User: The target is the abasic site processing protein from a Gemmatimonadaceae bacterium.

Target sequence: MCGRATIIETGESIPDRFSFSERTNSYSIFRPRYNLSPRQDILVIHVDPETARPTLRAMHWNFVPGHLRGADEVARFDREYSTFNARLERASSAPTFRSAWRRQRCLVIVDGIIEWTGAKGSRVPYRIRRPDGAPFAMAGLWDRWQGVDGDPLWSCTVIVGAADEWFGRYHHRMARLLEPEQYERWLDPALTDASAVQALLEEHPYPMETLVADRISPRVNNPGYDAADCITPVAG

Starting nanobody, numbered sequentially along the chain: QVQLVESGGGLVQAEGSLRLSCLVSGDGFYTNSVGWYRQAPGKQREFVARIRSDGSIKYADSVRGRFTISKDNSKKTLYLQMGSLQPEDTAVYYCRLASFLDYWGQGTQVTVSS

Predicted structure:
Amino acid sequence: MCGRATIIETGESIPDRFSFSERTNSYSIFRPRYNLSPRQDILVIHVDPETARPTLRAMHWNFVPGHLRGADEVARFDREYSTFNARLERASSAPTFRSAWRRQRCLVIVDGIIEWTGAKGSRVPYRIRRPDGAPFAMAGLWDRWQGVDGDPLWSCTVIVGAADEWFGRYHHRMARLLEPEQYERWLDPALTDASAVQALLEEHPYPMETLVADRISPRVNNPGYDAADCITPVAG
Amino acid sequence: QVQLVESGGGLVQAEGSLRLSCLVSGDGFYTNSVGWYRQAPGKQREFVARIRSDGSIKYADSVRGRFTISKDNSKKTLYLQMGSLQPEDTAVYYCRLASFLDYWGQGTQVTVSS
Repeated sequence: MCGRATIIETGESIPDRFSFSERTNSYSIFRPRYNLSPRQDILVIHVDPETARPTLRAMHWNFVPGHLRGADEVARFDREYSTFNARLERASSAPTFRSAWRRQRCLVIVDGIIEWTGAKGSRVPYRIRRPDGAPFAMAGLWDRWQGVDGDPLWSCTVIVGAADEWFGRYHHRMARLLEPEQYERWLDPALTDASAVQALLEEHPYPMETLVADRISPRVNNPGYDAADCITPVAG
Repeated sequence: QVQLVESGGGLVQAEGSLRLSCLVSGDGFYTNSVGWYRQAPGKQREFVARIRSDGSIKYADSVRGRFTISKDNSKKTLYLQMGSLQPEDTAVYYCRLASFLDYWGQGTQVTVSS
């Protein structure tokens, strides 16, 4: 289950592969994160419903449906349901995600995925990343709740499926990563056919074997610990 | 977990000034609306001022021109500079972070003597 991530290089510059997106204030002031957990803010590119342009902003990493009625219902939903992952096998039909599957897809931007590997009681955390350390995109879904006083609240989920052979060495579920050539089609709100959306993810598998895995400090076990030494490779 | 801790309240004479601070720990300070509310004895909690995630600011009519809201992102601190204070400004002042879970501080007392 993809539930921990890193994003180190943030703020004023955007990597070339994401230069098609427009910056927001929440991106410009986003601080580096070394142990990012669900219900925290995560960087996302989506097509902004007001401007119709690809937009890079921070969103709450736990999907909250935009149709919920009132602040109390929204708060209960976010507290009671863990929607920071959406199962690839069910997302197109599940009540929580099916509307977003059709029109509200996004790219969730990280530079590392943290997984725990090994026998119960002796699991070892690994940070899985590109060899060059550059950010990459996980397929996701987003929603907007209008909020009290008209200040919208944005939320997202990461689409997770069965691991391939390489990633299966670390965990049996993996985020669906996208290649840059897929970004425009994935984000396009005019692509509304659920089968075509599914096919885009299934016909273009990311070459997960090109990634590397660093063994990292068990300090990351504590979700409250978020410092640069979280990602320093360790021997062992 | 988000926590909000207000400080800077106290006793001040009419026409005086105070600066309130709210230290926000946890996530969401940058992506949510943050603001100040107040509650006078025997009255309902009322809006004072807020900053939205896009930076836009709103004030209650009763404080416009006298109070200034600001925030320091590096310190994760929300401020309320209160000037030209009147006895009617006497209240407990609360910091709020308006996320999916609505968070409030414990409050800080402001008393304006005539």

Advisor: All structures and binding effects here are computed predictions, not experimental measurements.

User: What do the binder replacements S33G and S53I do?

Advisor: The candidate ranks worse than the start, which remains the running best. Ser33 in CDR1 grazed target Asp151, and the backbone of Ser53 in CDR2 hydrogen-bonded to target Asn25. No reliable pose emerges to explain the decline.

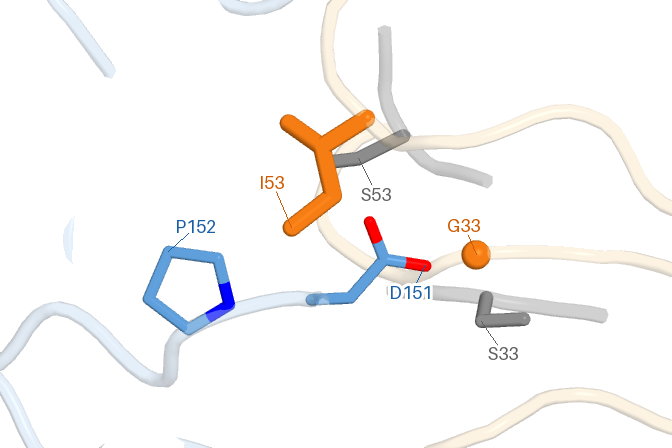
S53I and S33G near target Asp151 and Pro152, with old side chains gray, new ones orange and target residues blue. Dashes in these pictures mark polar contacts in a single prediction; the text follows the consensus of the predictions, so the two can differ.

User: What about G28K with N32S, both in CDR1?

Advisor: Predicted affinity rises, making this the running best. Gly28 only brushed target Asp41, whereas Lys28 forms a salt bridge with it and hydrogen-bonds to the target's His60 and Arg39 backbone. Ser32 gives up faint contacts with target Asp151 and Leu153, and a few contacts elsewhere disappear. The long, positive lysine plausibly helps, though neither replacement is tested alone.

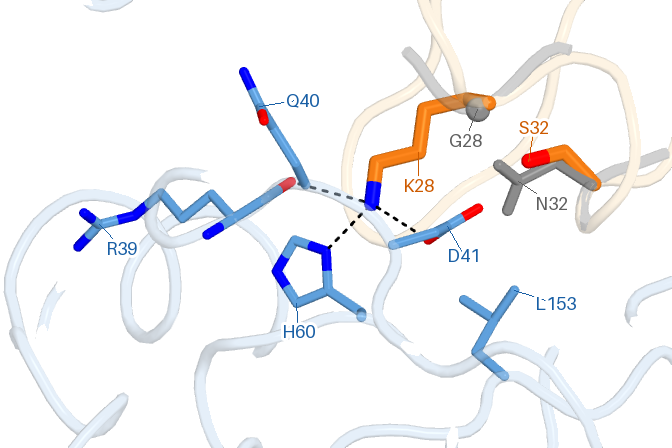
G28K and N32S with target Arg39, Gln40, Asp41, His60 and Leu153.

User: And D27P with S53G?

Advisor: This comes out far behind in the prediction, with no dependable pose. Asp27 in CDR1 had a salt bridge to target Arg33 and a hydrogen bond to the target's Asp41 backbone, while Ser53 only skimmed target Asp151. Proline lacks the charge and restricts the loop, either of which could matter.

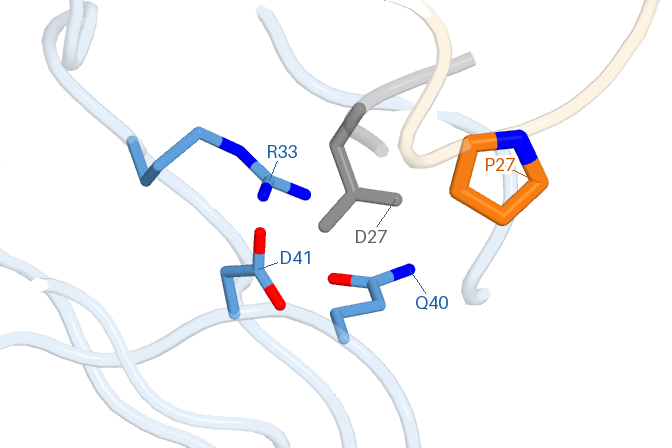
D27P beside target Arg33, Gln40 and Asp41.

User: How do D27N and S99N fare?

Advisor: They rank far worse. Neutral Asn27 loses the salt bridge and hydrogen bond, keeping only glancing contacts. In CDR3, position 99 trades a faint touch on target Leu153 for one on Val148, while neighboring Phe100 gains target Ala75 but loses Val64, Trp154 and Ser155. Either loop could be responsible.

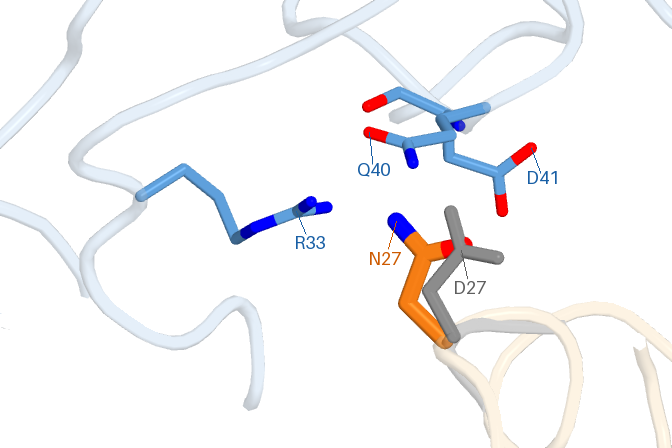
D27N beside target Arg33, Gln40 and Asp41.

User: What happens with T31H and S99F?

Advisor: Predicted binding is much weaker, and the placement is uncertain. Thr31 in CDR1 lay against target Asp41 and hydrogen-bonded to it; Ser99 grazed target Leu153. Rings may fit poorly where these small side chains sat.

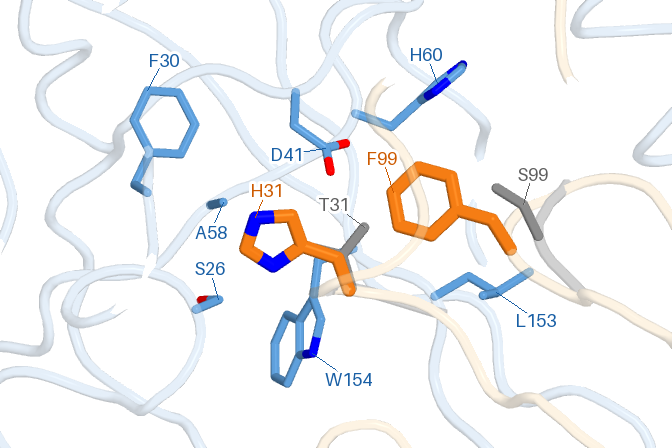
T31H and S99F laid onto the earlier design's pose, near target Asp41, His60 and Leu153.

User: And D27L with L101P?

Advisor: The pair is expected to reduce affinity sharply and yields no trustworthy pose. Leucine cannot form Asp27's salt bridge with target Arg33. Leu101 in CDR3 rested on target Ala75, and proline there might distort the loop around Phe100.

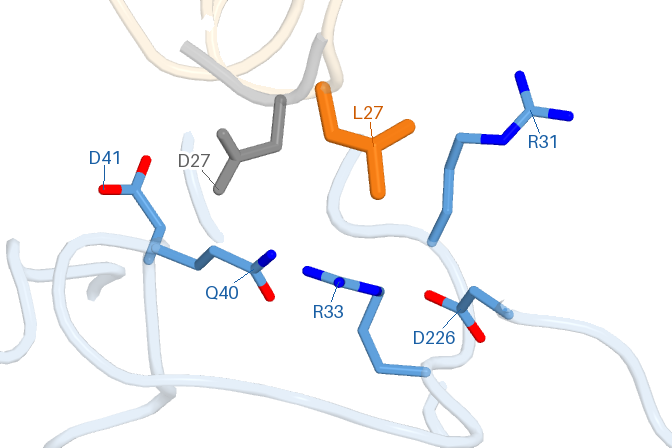
D27L near target Arg33, Gln40 and Asp41.

User: What about S53I with L101V?

Advisor: This ranks better and becomes the running best, retaining Lys28 and Ser32. Ile53 presses against target Asp151, which serine only brushed, and the shorter Val101 preserves the hydrophobic contact with target Ala75. Closer packing may explain the gain. S53I also appeared in the first candidate, so its sequence context seems to matter.

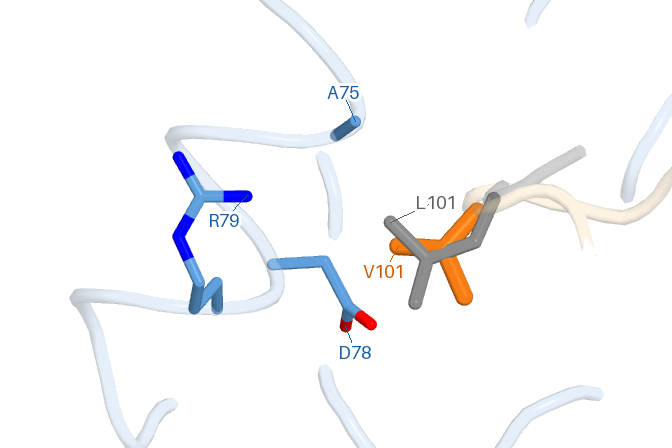
L101V with target Ala75, Asp78 and Arg79.

User: How does Y30F do alongside S33G?

Advisor: It comes out ahead in the prediction, and both replacements join the running best. Phe30 in CDR1 lies on target Ile29 as tyrosine did, so the hydroxyl looks dispensable against this nonpolar residue. Gly33 still grazes target Asp151 but no longer Asp149. These small differences do not explain the improvement.

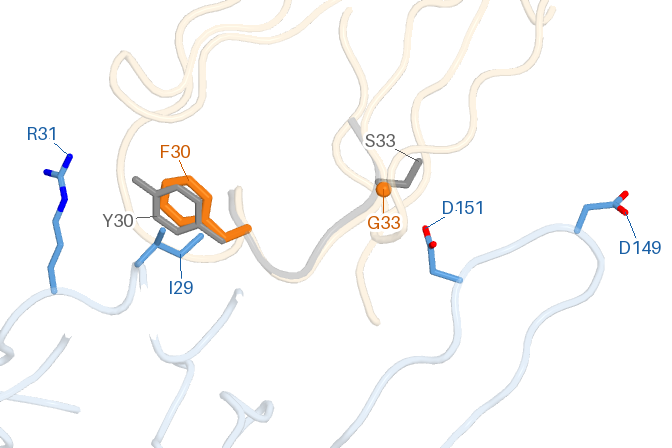
Y30F and S33G with target Ile29, Arg31, Asp149 and Asp151.

User: And S32M with I53T?

Advisor: Predicted affinity falls steeply. Ser32 had no stable contact, and Met32 only skims target Asp151. Thr53 keeps isoleucine's packing and backbone hydrogen bond to Asp151 and adds another hydrogen bond. However, binder Phe100 loses target His60 and Val64 while gaining Ala75, and binder Asp27 leaves target Gln40. These shifts may outweigh the added bond.

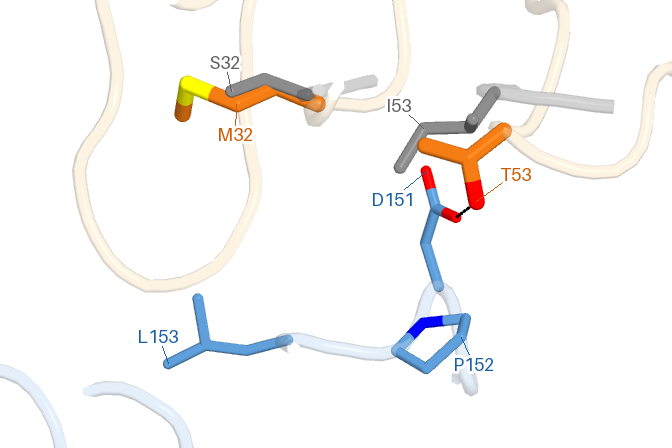
I53T and S32M with target Asp151, Pro152 and Leu153.

User: What do S32W and R50K do?

Advisor: The candidate ranks worse. Trp32 makes only slight contact with target Leu153. In CDR2, Arg50 grazed target Asp149, whereas Lys50 forms a salt bridge with Asp151; binder Arg96 gains one with Asp149 too. Yet Phe100 shifts toward target Ala71 and loses Val64, Trp154 and Ser155, possibly costing more than the charge pairs provide.

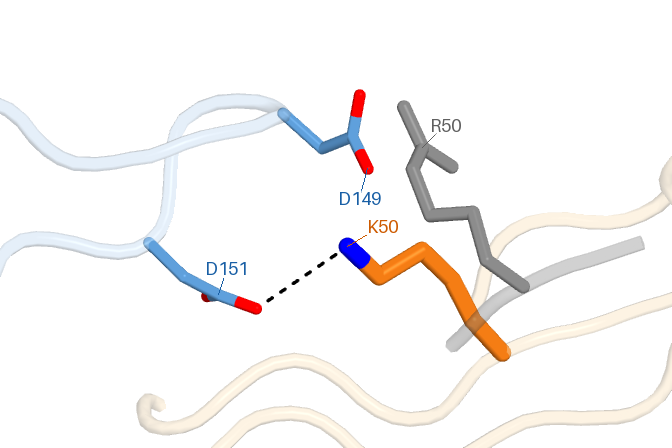
R50K with target Asp149 and Asp151.

User: What about I53A and S56E in CDR2?

Advisor: Predicted binding is weaker. Ala53 keeps the backbone hydrogen bond to target Asp151 but loses the packing, suggesting that isoleucine's bulk is useful. Position 56 makes no lasting contact either way, although glutamate adds negative charge to a loop facing target aspartates.

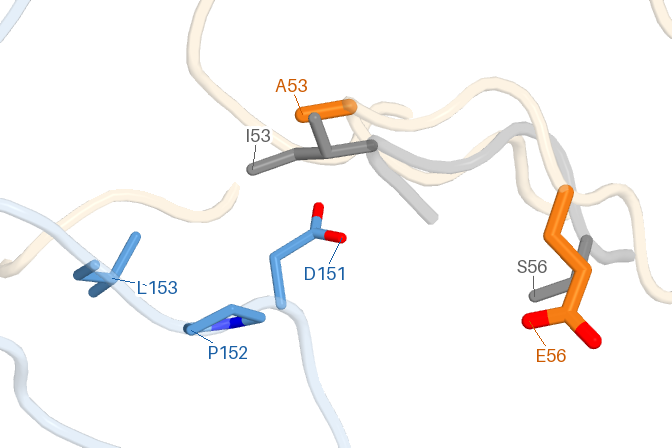
I53A and S56E with target Asp151, Pro152 and Leu153.

User: And T31I with V101A?

Advisor: They come out well behind in the prediction, without a credible pose. Isoleucine lacks the hydroxyl that suits Thr31 to hydrogen bonding with target Asp41, and alanine offers target Ala75 less surface than valine. Either loss could contribute.

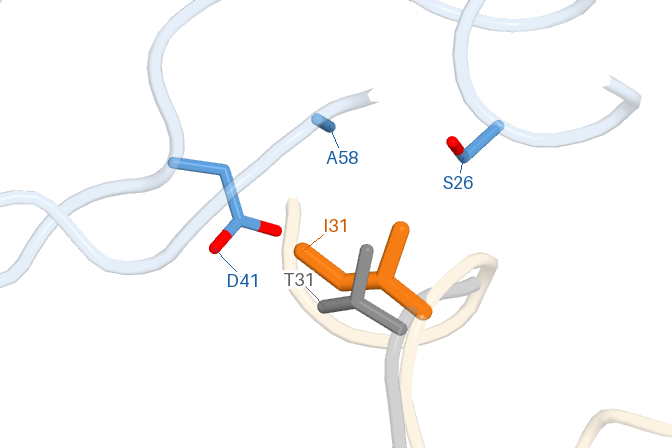
T31I laid onto the earlier design's pose, near target Ser26, Asp41 and Ala58.

User: How do S32R and D54K fare?

Advisor: They are expected to reduce affinity greatly, and no reliable pose is found. Ser32 had no persistent contact, and Asp54 in CDR2 just brushed target Asp151. Those contacts leave the result unexplained, but adding positive charge near an acidic patch is evidently no guarantee.

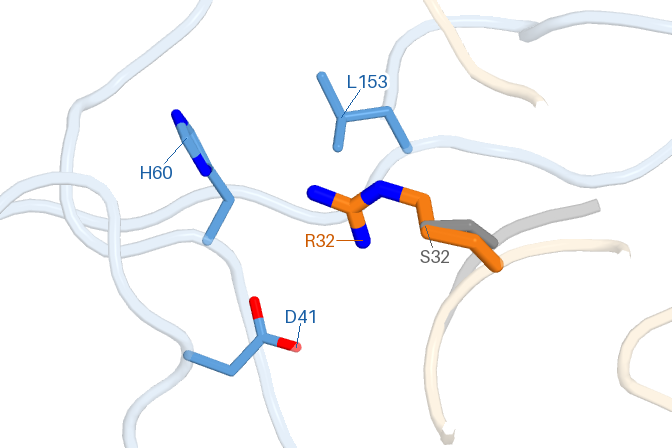
S32R near target Asp41, His60 and Leu153.

User: What happens with K28T and V101G?

Advisor: This ranks far worse. Thr28 keeps none of lysine's contacts with target Arg39, Gln40, Asp41 and His60, and neighboring Asp27 also loses its hold on Gln40 and Asp41. Gly101 scarcely reaches target Ala75. Binder Tyr37 gains a hydrogen bond to target Asp149, apparently too little to offset shortening both side chains.

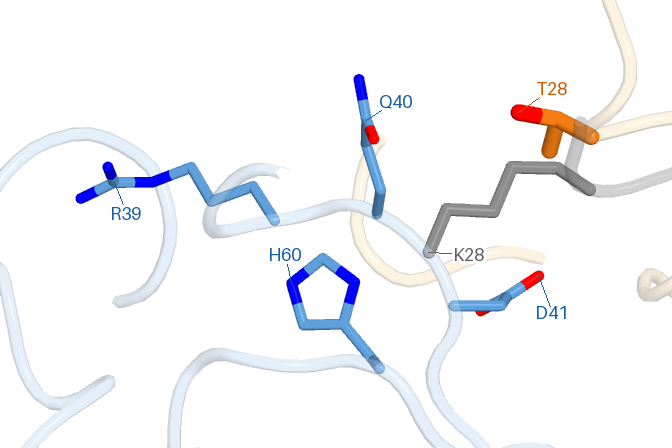
K28T with target Arg39, Gln40, Asp41 and His60.

User: And I53E with D54Y?

Advisor: Predicted affinity drops heavily, with no convincing pose. Ile53 lay against target Asp151, so glutamate there could be repelled. Tyr54 also brings a large ring to a position that had only touched Asp151 lightly.

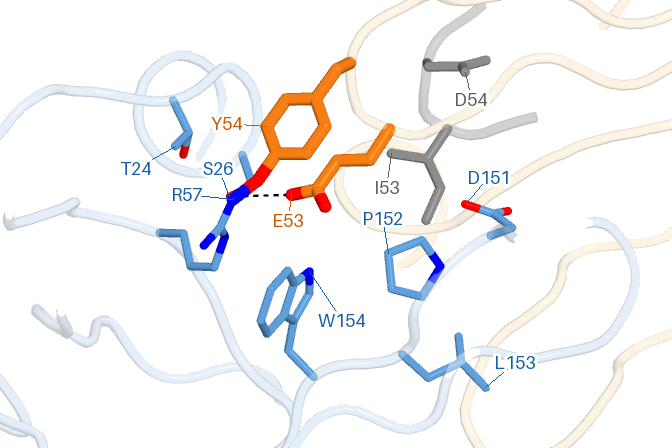
I53E and D54Y near target Asp151, Pro152, Leu153 and Trp154.

User: What about F30D with I53F?

Advisor: Predicted binding is far weaker, and the binder has no dependable placement. Charged aspartate seems a poor substitute for Phe30 against target Ile29, while a ring at 53 may not fit beside target Asp151 as isoleucine did.

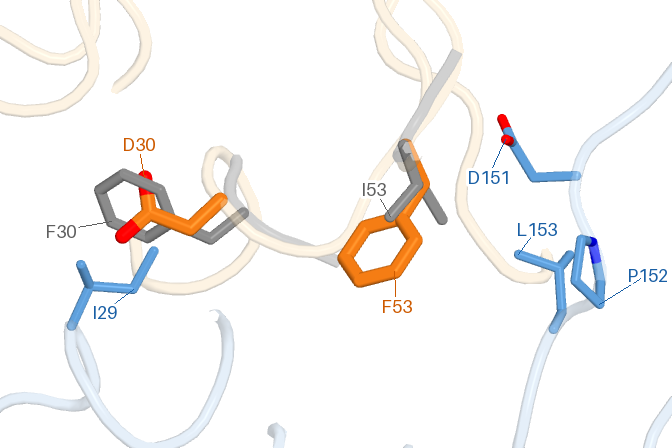
I53F and F30D laid onto the earlier design's pose, near target Ile29 and Asp151.

User: And F30M with R52A?

Advisor: The pair ranks worse. Met30 keeps target Ile29 and also reaches Asn25 and Ser26, while binder Thr31 gains target Ala58. In CDR2, Arg52 lay against target Asp149 and Asp151 and hydrogen-bonded to the Asp149 backbone; Ala52 only grazes Asp151. Losing arginine's reach and charge may outweigh the new packing.

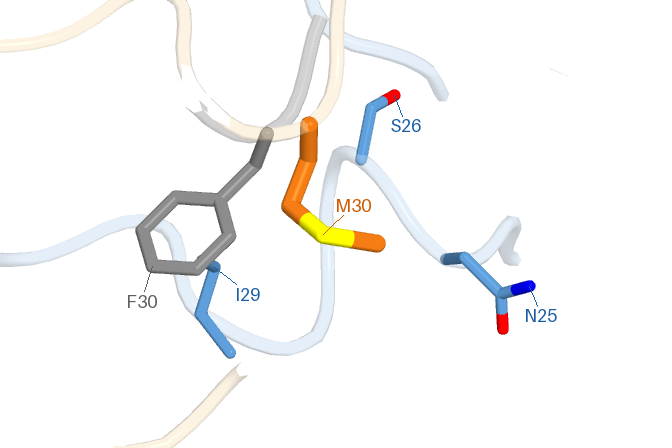
F30M with target Asn25, Ser26 and Ile29.

User: Which design is best overall?

Advisor: The one carrying G28K, Y30F, N32S, S33G, S53I and L101V. It ranks far better than the start, with moderate confidence in its predicted interface.

Its sequence is: QVQLVESGGGLVQAEGSLRLSCLVSGDKFFTSGVGWYRQAPGKQREFVARIRIDGSIKYADSVRGRFTISKDNSKKTLYLQMGSLQPEDTAVYYCRLASFVDYWGQGTQVTVSS

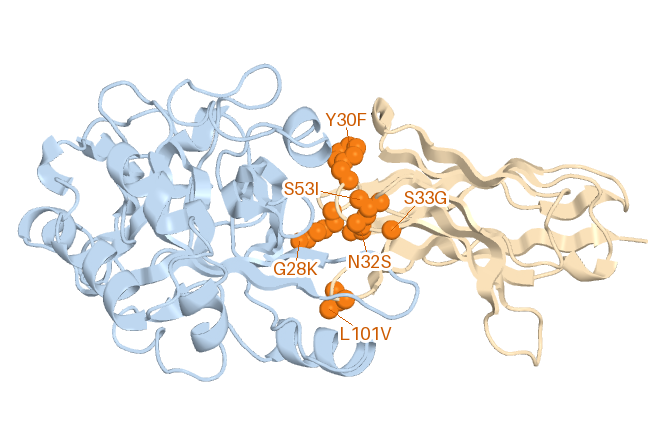
The whole final complex, with the target pale blue, the binder pale orange and side chains that differ from the start as orange spheres.

User: What does this target want from a binder?

Advisor: The predictions favor a long, positive Lys28 and a small, hydrogen-bonding Thr31 at target Asp41. They also favor keeping Asp27 against target Gln40 and the Asp41 backbone, despite the nearby like charge and the absence of its Arg33 salt bridge in the final model. At target Asp149 and Asp151, they favor a long, basic Arg52 and a medium-sized, nonpolar Ile53.

Hydrophobic side chains carry the rest: Phe30 on target Ile29, Val101 on target Ala75, and Phe100 among target His60, Val64, Val74, Asp78, Leu153, Trp154 and Ser155. Phe100 is never replaced, so its importance is inferred from contacts.

The predictions discourage replacing Asp27 or Thr31, enlarging Ser32, adding negative charge at 30 or 53, shrinking 101 below valine, and gaining polar bonds at the expense of Phe100's packing. Because every candidate pairs two replacements, each single-position preference remains an inference.